User: The target is a bacterial ferrous iron transporter FeoA-like domain-containing protein.

Target sequence: MADESDTESRFQALPGRPISGPTATLASTRIGRGGRVHDVRGEDAISLRLLEMGLTPGVPVRVVAQAPLGDPLEVEVRGYRLSIRRAEAARVAVDPD

Starting antibody Fv, numbered sequentially along each chain: VH: QVQLQESGPGLVKPSETLSLTCTVSGFSVSLYTWHWVRQAPGKGLEWLGVILFRDQTHYNTPFTSRLTISVDTSKNQFSLKLSSVTAADTAVYYCARMRQLYLDHWGQGTLVTVSS VL: EIVLTQSPDFQSVTPKEKVTITCRASQSVENWLHWYQQKPDQSPKLLIKHVSTLESGIPSRFSGSGSGTDFTLTINSLEAEDAATYYCQQLDSAPMTFGQGTKLEIK

Co-folded model of the target and the binder:
């Protein structure tokens, strides 16, 4: 019944195992919307800074504003409001709510 | 590798501004995020605030009107200013580096006494 | 704000005993709970990160467990040098908070 496919996903606990991958990122998230961070792409200084600011896998995140030209974005995570650039936000894969 | 050292006056008069500097050695101050924590004599640890990348700051609620944390990349330092101090601000002040939401390196601490 | 409540506040302990210190969070902090040791007249030192991961250089007699709201620091076979105050800390949600501390003394 429902156990076969759900069981494999639940027991494997495979974050970042979507068939097509989450195409949603913080950059593609509308104001007022959010989800949980899936992962942060890349292994460079930008990705490290995002992780060190608390954008870690599983954390709730929401886009709360953007500048008039759409950059930077303001997001809420861990009780903070963070201003991040759209290029940085594109690194943050999100499982939407 | 990372070494943190607090410096500043050990005595501050009431109503004046407490000013401390943390000098970072071994790494650029711009690579990490930095916290101030204090400890009144015989008491526990109290978080004051953090400075994140691009000078984004967050302060603990009791200090939002009095606290300023800033970074000077040219000197590889970050600083604390706490205005309008009283005897209740007497404490050992620590600077600390954050990694993955924990504080992995702490300065030695500096005692600041608020007294006439 | 998340309040961390430690127990006990103080414990007088005998060398070689097993010591257990608890930390209870007022709401879930998941696994974002860390432990620090502060010896007299010293800065705090990170002991355990993310509930159960020992920081490099920390003796294996220290261990951590728990999740959500209830966490435990355990010292197996206490040594005299473990006399210190121990703090738990969270930043699952700002502001960062610490427990009130647990002081261990020998004897």
């Amino acid at each position: 019944m429902a156990d076969e496919s759900d069981t494999e996903s639940r027991f494997q606990a495979l974050p970042g195992r979507p068939i097509s991958g989450p195409t949603a990122t913080l950059a593609s998230t509308r104001i007022g919307r959010g989800g949980r961070v899936h992962d942060v792409r890349g292994e460079d200084a930008i990705s490290l800074r995002l992780l060190e600011m608390g954008l870690t896998p599983g954390v709730p995140v929401r886009v709360v504003a953007q500048a008039p030209l759409g950059d930077p974005l303001e997001v809420e995570v861990r009780g903070y409001r963070l201003s991040i650039r759209r290029a940085e936000a594109a690194r943050v894969a999100v499982d939407p709510d | 590798q990372v070494q943190l050292q607090e410096s500043g006056p050990g005595l501050v008069k009431p109503s004046e501004t407490l000013s401390l500097t943390c000098t970072v050695s071994g790494f650029s101050v711009s690579l990490y995020t930095w916290h101030w924590v204090r400890q009144a004599p015989g008491k526990g640890l109290e978080w004051l605030g953090v400075i994140l990348f691009r000078d984004q700051t967050h302060y603990n609620t009791p200090f939002t009107s009095r606290l300023t944390i800033s970074v000077d990349t040219s000197k590889n330092q970050f600083s604390l200013k706490l205005s309008s101090v009283t005897a209740a601000d007497t404490a050992v002040y620590y600077c600390a580096r954050m990694r993955q939401l924990y504080l992995d390196h702490w300065g030695q601490g500096t005692l600041v006494t608020v007294s006439s | 704000e998340i309040v961390l409540t430690q127990s006990p506040d103080f414990q007088s302990v005998t060398p070689k005993e097993k010591v257990t210190i608890t930390c209870r969070a007022s709401q879930s902090v998941e696994n974002w709970l860390h432990w620090y040791q502060q010896k007299p007249d010293q800065s705090p030192k990170l002991l355990i990160k993310h509930v159960s991961t020992l920081e490099s250089g920390i003796p294996s007699r220290f261990s951590g467990s728990g999740s959500g709201t209830d966490f435990t620091l355990t010292i197996n076979s206490l040594e005299a040098e473990d006399a210190a105050t121990y703090y738990c800390q969270q930043l699952d949600s700002a502001p960062m908070t610490f427990g009130q501390g647990t002081k261990l003394e020998i004897k």

All structures and outcomes here are a model's predictions, not laboratory measurements.

How does the first trial, heavy-chain p.His58Leu + light-chain p.Asp92Tyr, fare?

Advisor: It scores far below the starting design, which remains the incumbent. Originally, heavy-chain His58 rests against target Tyr80 and Arg81, while light-chain Asp92 holds target Arg78 through a salt bridge and a backbone hydrogen bond. Tyrosine cannot supply that negative charge, but the variant has no reliable pose and neither swap can be singled out.

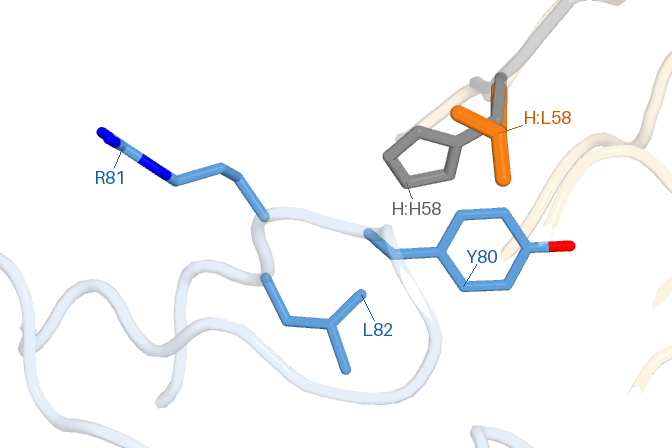
Heavy-chain p.His58Leu on the earlier pose, with the old side chain gray, the new orange, and target Tyr80, Arg81 and Leu82 blue. These views use one predicted model apiece and draw its polar contacts as dashes; only those that persist from model to model count as bonds in the text.

User: What about heavy-chain p.Thr33Tyr + p.Arg54Thr?

Advisor: Predicted affinity decreases sharply. In the incumbent, heavy-chain Thr33 grazes target Glu52. Heavy-chain Arg54 pairs with target Glu88 and hydrogen-bonds to the Ser83 backbone, but also lies against the like-charged Arg85. Tyrosine adds bulk and threonine removes charge; without a dependable pose, the cause stays open.

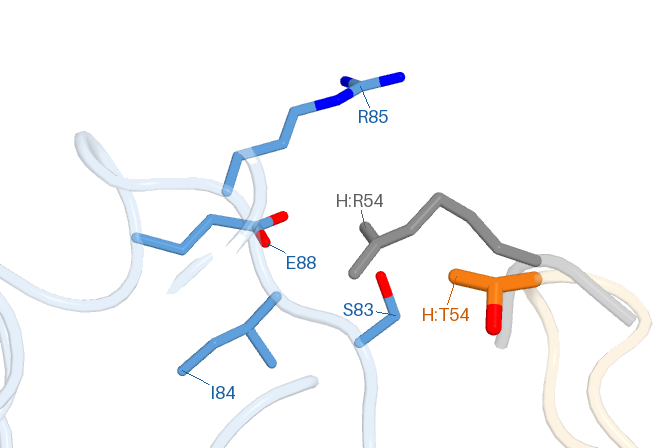
Heavy-chain p.Arg54Thr on the earlier pose, near target Ser83, Arg85 and Glu88.

User: And heavy-chain p.Arg54Asp + light-chain p.Asp92Ile?

Advisor: This is a poorer predicted binder. Aspartate could in principle complement target Arg85, but might repel Glu88, and isoleucine cannot form a salt bridge with target Arg78. The variant's placement is too uncertain to confirm either explanation.

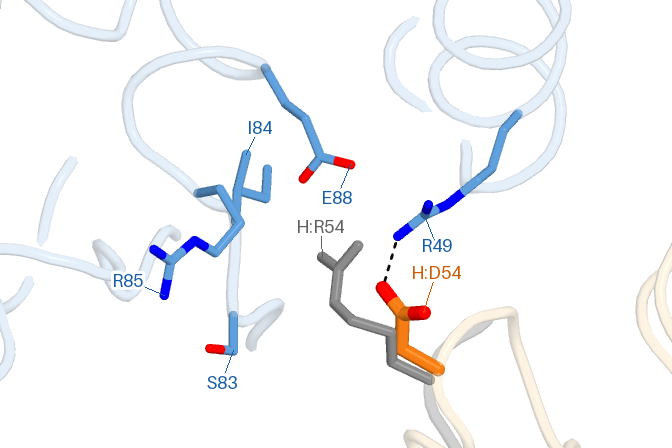
Heavy-chain p.Arg54Asp with target Arg49, Ser83, Arg85 and Glu88.

User: What does heavy-chain p.His58Met + light-chain p.Asp92Phe do?

Advisor: It scores far below the incumbent, with no trustworthy pose. All three replacements of light-chain Asp92 accompany losses, suggesting that its charge matters beside target Arg78, although each comes with a second swap.

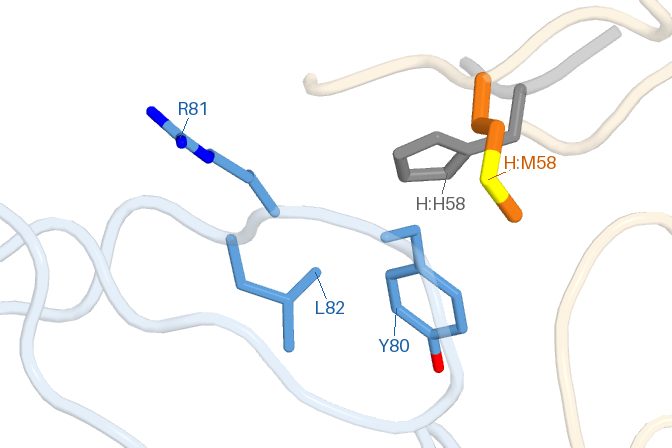
Heavy-chain p.His58Met with target Tyr80, Arg81 and Leu82.

User: How about heavy-chain p.Arg54Leu + light-chain p.Ser93Asn?

Advisor: Predicted affinity increases, and this becomes the incumbent. Heavy-chain Leu54 gives up arginine's contacts, while light-chain Asn93 lies against target Arg78, which serine only brushes. The binder shifts, and target Asp6 gains a hydrogen bond with heavy-chain Tyr32 and a salt bridge with heavy-chain Arg99. These contacts, or relief of repulsion near target Arg85, may explain the gain.

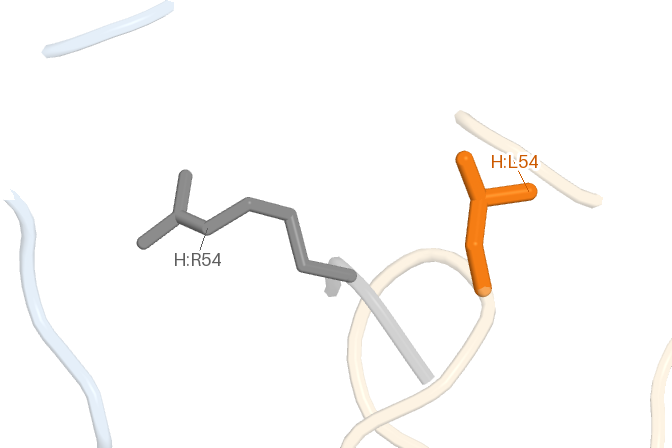
Heavy-chain p.Arg54Leu, with the old binder overlaid on the new pose and no target residue near enough to draw.

User: What happens with heavy-chain p.Tyr32Val + p.Gln100Tyr?

Advisor: The pair scores below the incumbent. Valine loses tyrosine's hydrogen bond to target Asp6. Heavy-chain Tyr100 keeps its backbone bond to target Glu52 and leans on that residue, but loses glutamine's bond to the target Arg10 backbone. As the pose moves, heavy-chain His58 and Arg99 also lose polar links to target Arg81 and Asp6, respectively. The added packing apparently cannot compensate.

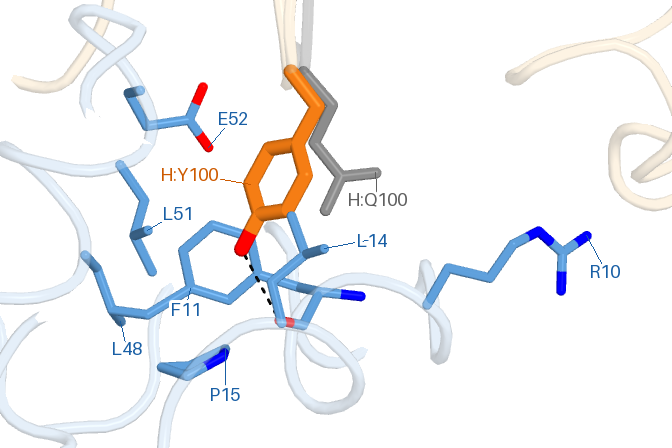
Heavy-chain p.Gln100Tyr with target residues including Arg10, Leu51 and Glu52.

User: And heavy-chain p.Phe53Trp alone?

Advisor: Predicted affinity decreases. Phenylalanine sits against the target's helical Arg49, Glu52 and Met53; tryptophan trades Glu52 for Leu50. Light-chain Asn93 gains a bond to the target Gly79 backbone, but heavy-chain Tyr32 and Arg99 lose their polar links to target Asp6. The larger ring probably forces a less favorable orientation.

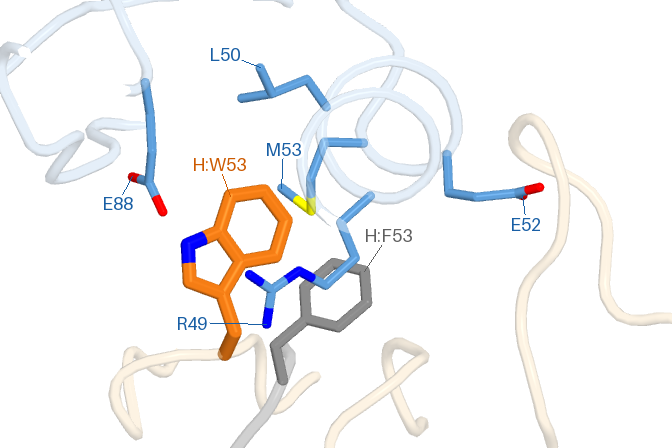
Heavy-chain p.Phe53Trp with target Arg49, Leu50, Glu52 and Met53.

User: What of heavy-chain p.Phe27Val + light-chain p.Ala94Gly?

Advisor: It is a poorer predicted binder. Valine loses a glancing contact with target Asp6. Glycine keeps the backbone bond to target Arg78 but lacks alanine's packing against Gly79 and Tyr80. The pose changes, and light-chain Trp32 no longer rests on target Arg78. Removing alanine's methyl group may loosen this region.

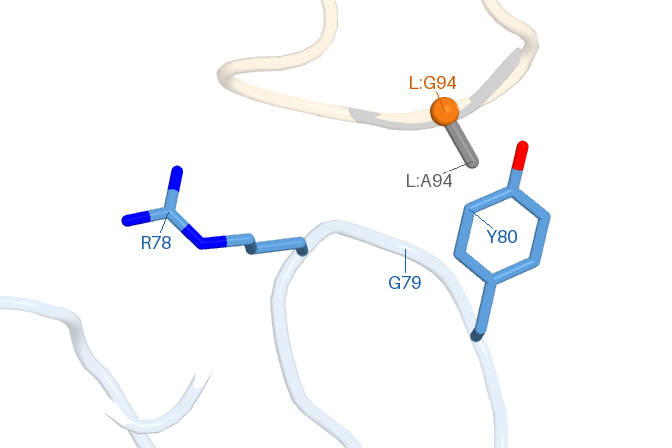
Light-chain p.Ala94Gly with target Arg78, Gly79 and Tyr80.

User: How does heavy-chain p.Tyr32Phe + light-chain p.Leu91Lys compare?

Advisor: It scores far below the incumbent. Phenylalanine lacks the hydroxyl for bonding to target Asp6, and lysine puts a charge where leucine meets target Tyr80. Either could hurt, but no reliable pose emerges to distinguish them.

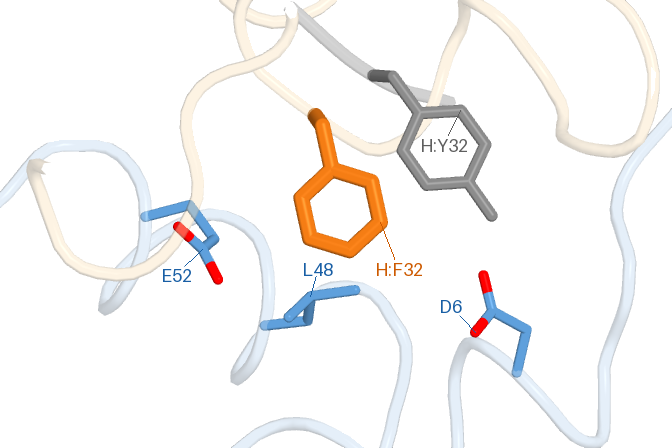
Heavy-chain p.Tyr32Phe with target Asp6, Leu48 and Glu52.

User: And light-chain p.Leu91Gln + p.Ala94Pro?

Advisor: Predicted affinity decreases steeply, and the pose is uncertain. Glutamine makes a contact with target Tyr80 more polar. Proline restricts the loop and lacks an amide hydrogen, so it may disrupt the backbone bond that alanine makes with target Arg78.

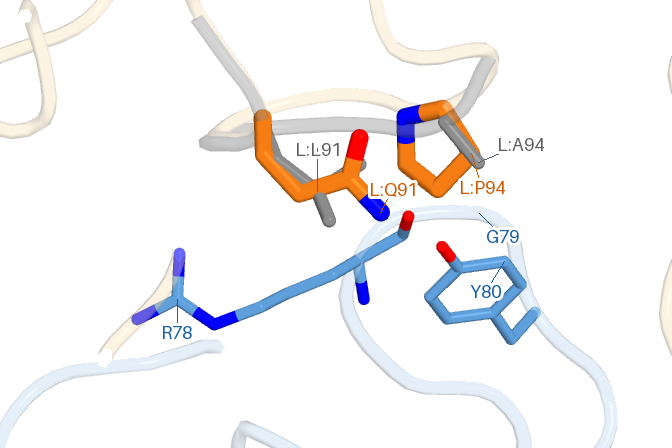
Light-chain p.Leu91Gln + p.Ala94Pro on the earlier pose, with target Arg78, Gly79 and Tyr80.

User: What about heavy-chain p.Leu31Asp + p.Arg99Lys?

Advisor: This is a better predicted binder, and both swaps carry forward. Neither residue at heavy-chain position 31 steadily contacts the target. Lysine only skims target Asp6, Ser9 and Glu52, giving up arginine's salt bridges, and heavy-chain His58 loses its bond to the target Arg81 backbone. The contacts do not explain the gain.

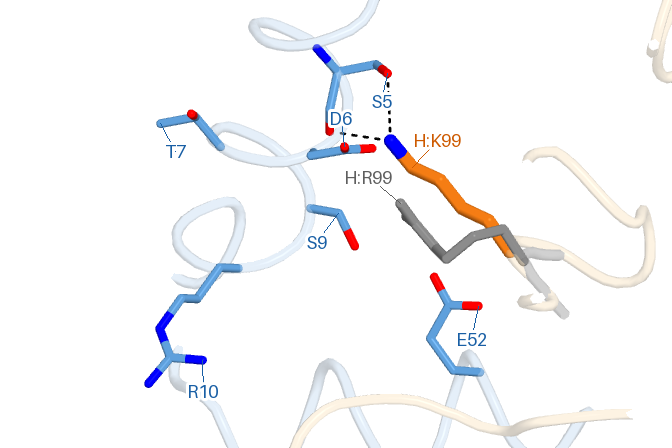
Heavy-chain p.Arg99Lys with target residues including Asp6, Ser9 and Glu52.

User: How does light-chain p.Trp32Leu fare?

Advisor: It scores below the incumbent. Tryptophan covers target Thr56 and Arg78, whereas leucine hardly reaches Arg78. The binder moves, also breaking a salt bridge between heavy-chain Arg97 and target Asp6. A broad aromatic face likely suits arginine's flat, charged end better.

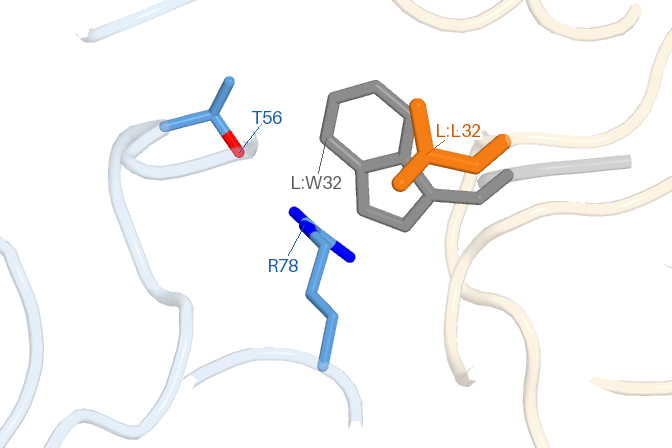
Light-chain p.Trp32Leu with target Thr56 and Arg78.

User: And heavy-chain p.Asp31Thr + light-chain p.Ala94Gly?

Advisor: Predicted affinity decreases. Heavy-chain position 31 still makes no lasting contact, while glycine again sheds the packing against target Gly79 and Tyr80. The shifted pose adds contacts, including a salt bridge from heavy-chain Asp55 to target Arg49. Two losses with glycine suggest that the methyl matters, though neither trial isolates it.

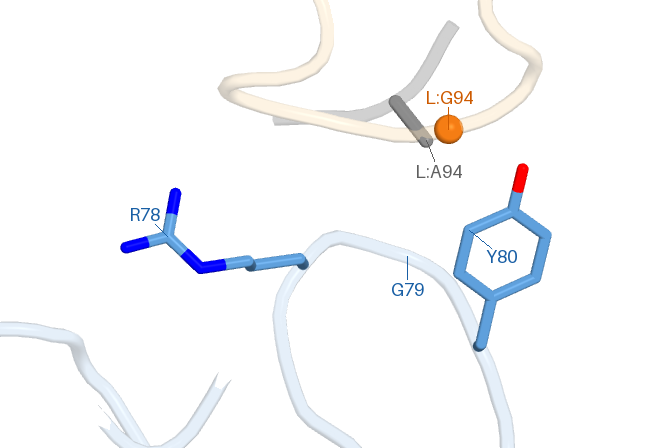
Light-chain p.Ala94Gly beside target Arg78, Gly79 and Tyr80.

User: What does heavy-chain p.Asp31Lys + p.Phe53Leu do?

Advisor: It gives a much poorer predicted binder, with no dependable pose. Leucine may cover target Arg49, Glu52 and Met53 less well than phenylalanine, though the charge reversal at heavy-chain position 31 could also contribute.

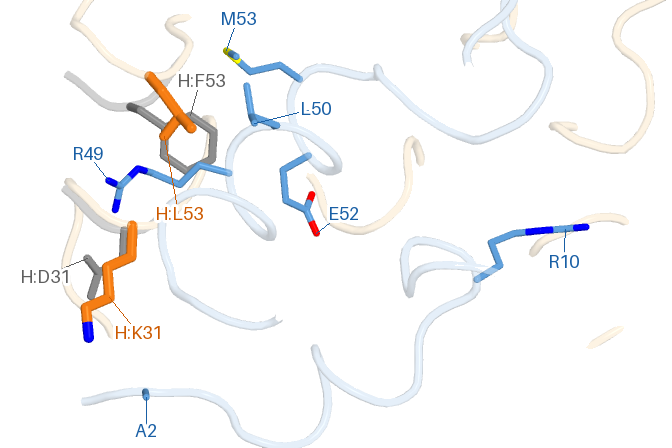
Heavy-chain p.Asp31Lys + p.Phe53Leu with target residues including Arg10, Arg49, Glu52 and Met53.

User: How about heavy-chain p.Leu101Ile?

Advisor: It scores far below the incumbent. Both isomers contact target Arg78, but the binder repositions. Despite new contacts elsewhere, heavy-chain Phe53 leaves target Glu52 and heavy-chain Arg97 loses its salt bridge to target Asp6. Branching closer to the backbone may fit this loop poorly.

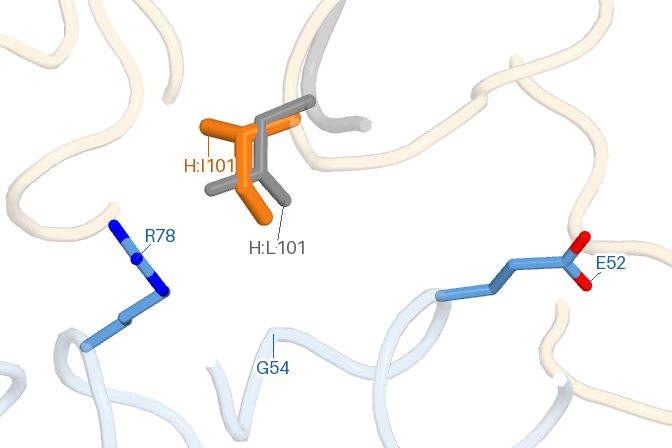
Heavy-chain p.Leu101Ile with target Glu52, Gly54 and Arg78.

User: And light-chain p.Met96His?

Advisor: Predicted affinity increases, making this the incumbent. Methionine has no stable target contact, whereas histidine both lies against target Tyr80 and hydrogen-bonds to it. Heavy-chain Leu52 now meets that tyrosine too, and light-chain Asn93 bonds to the target Gly79 backbone. A polar ring plausibly complements tyrosine's own ring and hydroxyl.

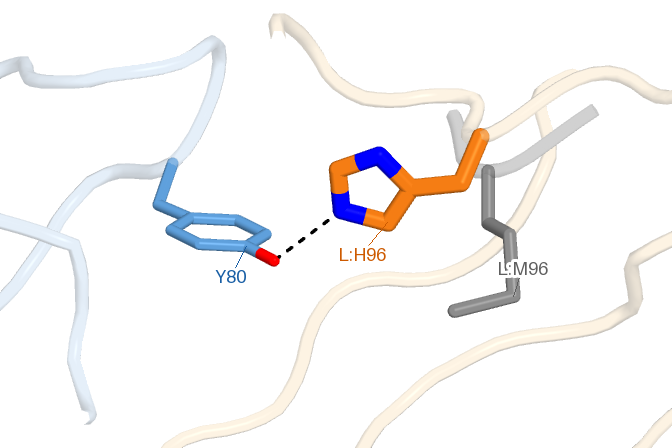
Light-chain p.Met96His with target Tyr80.

User: Which design is best overall?

Advisor: This last incumbent, which scores far above the start. It carries heavy-chain p.Leu31Asp + p.Arg54Leu + p.Arg99Lys and light-chain p.Ser93Asn + p.Met96His.

Its sequence: VH: QVQLQESGPGLVKPSETLSLTCTVSGFSVSDYTWHWVRQAPGKGLEWLGVILFLDQTHYNTPFTSRLTISVDTSKNQFSLKLSSVTAADTAVYYCARMKQLYLDHWGQGTLVTVSS VL: EIVLTQSPDFQSVTPKEKVTITCRASQSVENWLHWYQQKPDQSPKLLIKHVSTLESGIPSRFSGSGSGTDFTLTINSLEAEDAATYYCQQLDNAPHTFGQGTKLEIK

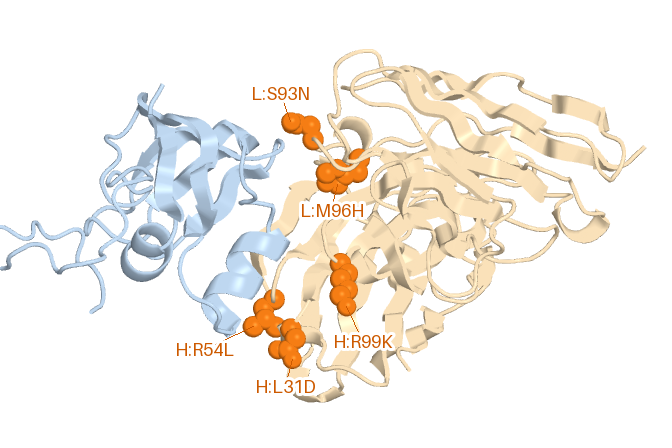
The final complex, target pale blue and binder pale orange, with side chains that differ from the start as orange spheres.

User: What does this target want from a binder?

Advisor: The predictions favor enclosing target Arg78 and Tyr80. Around Arg78, that means acidic light-chain Asp92, aromatic light-chain Trp32 and aliphatic heavy-chain Leu101, with light-chain Asn93 alongside. Around Tyr80, it means the hydrogen-bonding ring of light-chain His96 and small light-chain Ala94, supported by heavy-chain Val50, Leu52 and His58.

On the target's helical patch, they favor heavy-chain Phe53, while heavy-chain Gln100 and Gln56 provide hydrogen bonds to target Glu52 and Ser83, respectively.

They disfavor enlarging heavy-chain Phe53, changing the branching of heavy-chain Leu101 and shrinking light-chain Trp32. Less certainly, since the evidence comes from paired swaps, they also argue against neutralizing light-chain Asp92, making light-chain Leu91 polar, or replacing light-chain Ala94 with glycine or proline.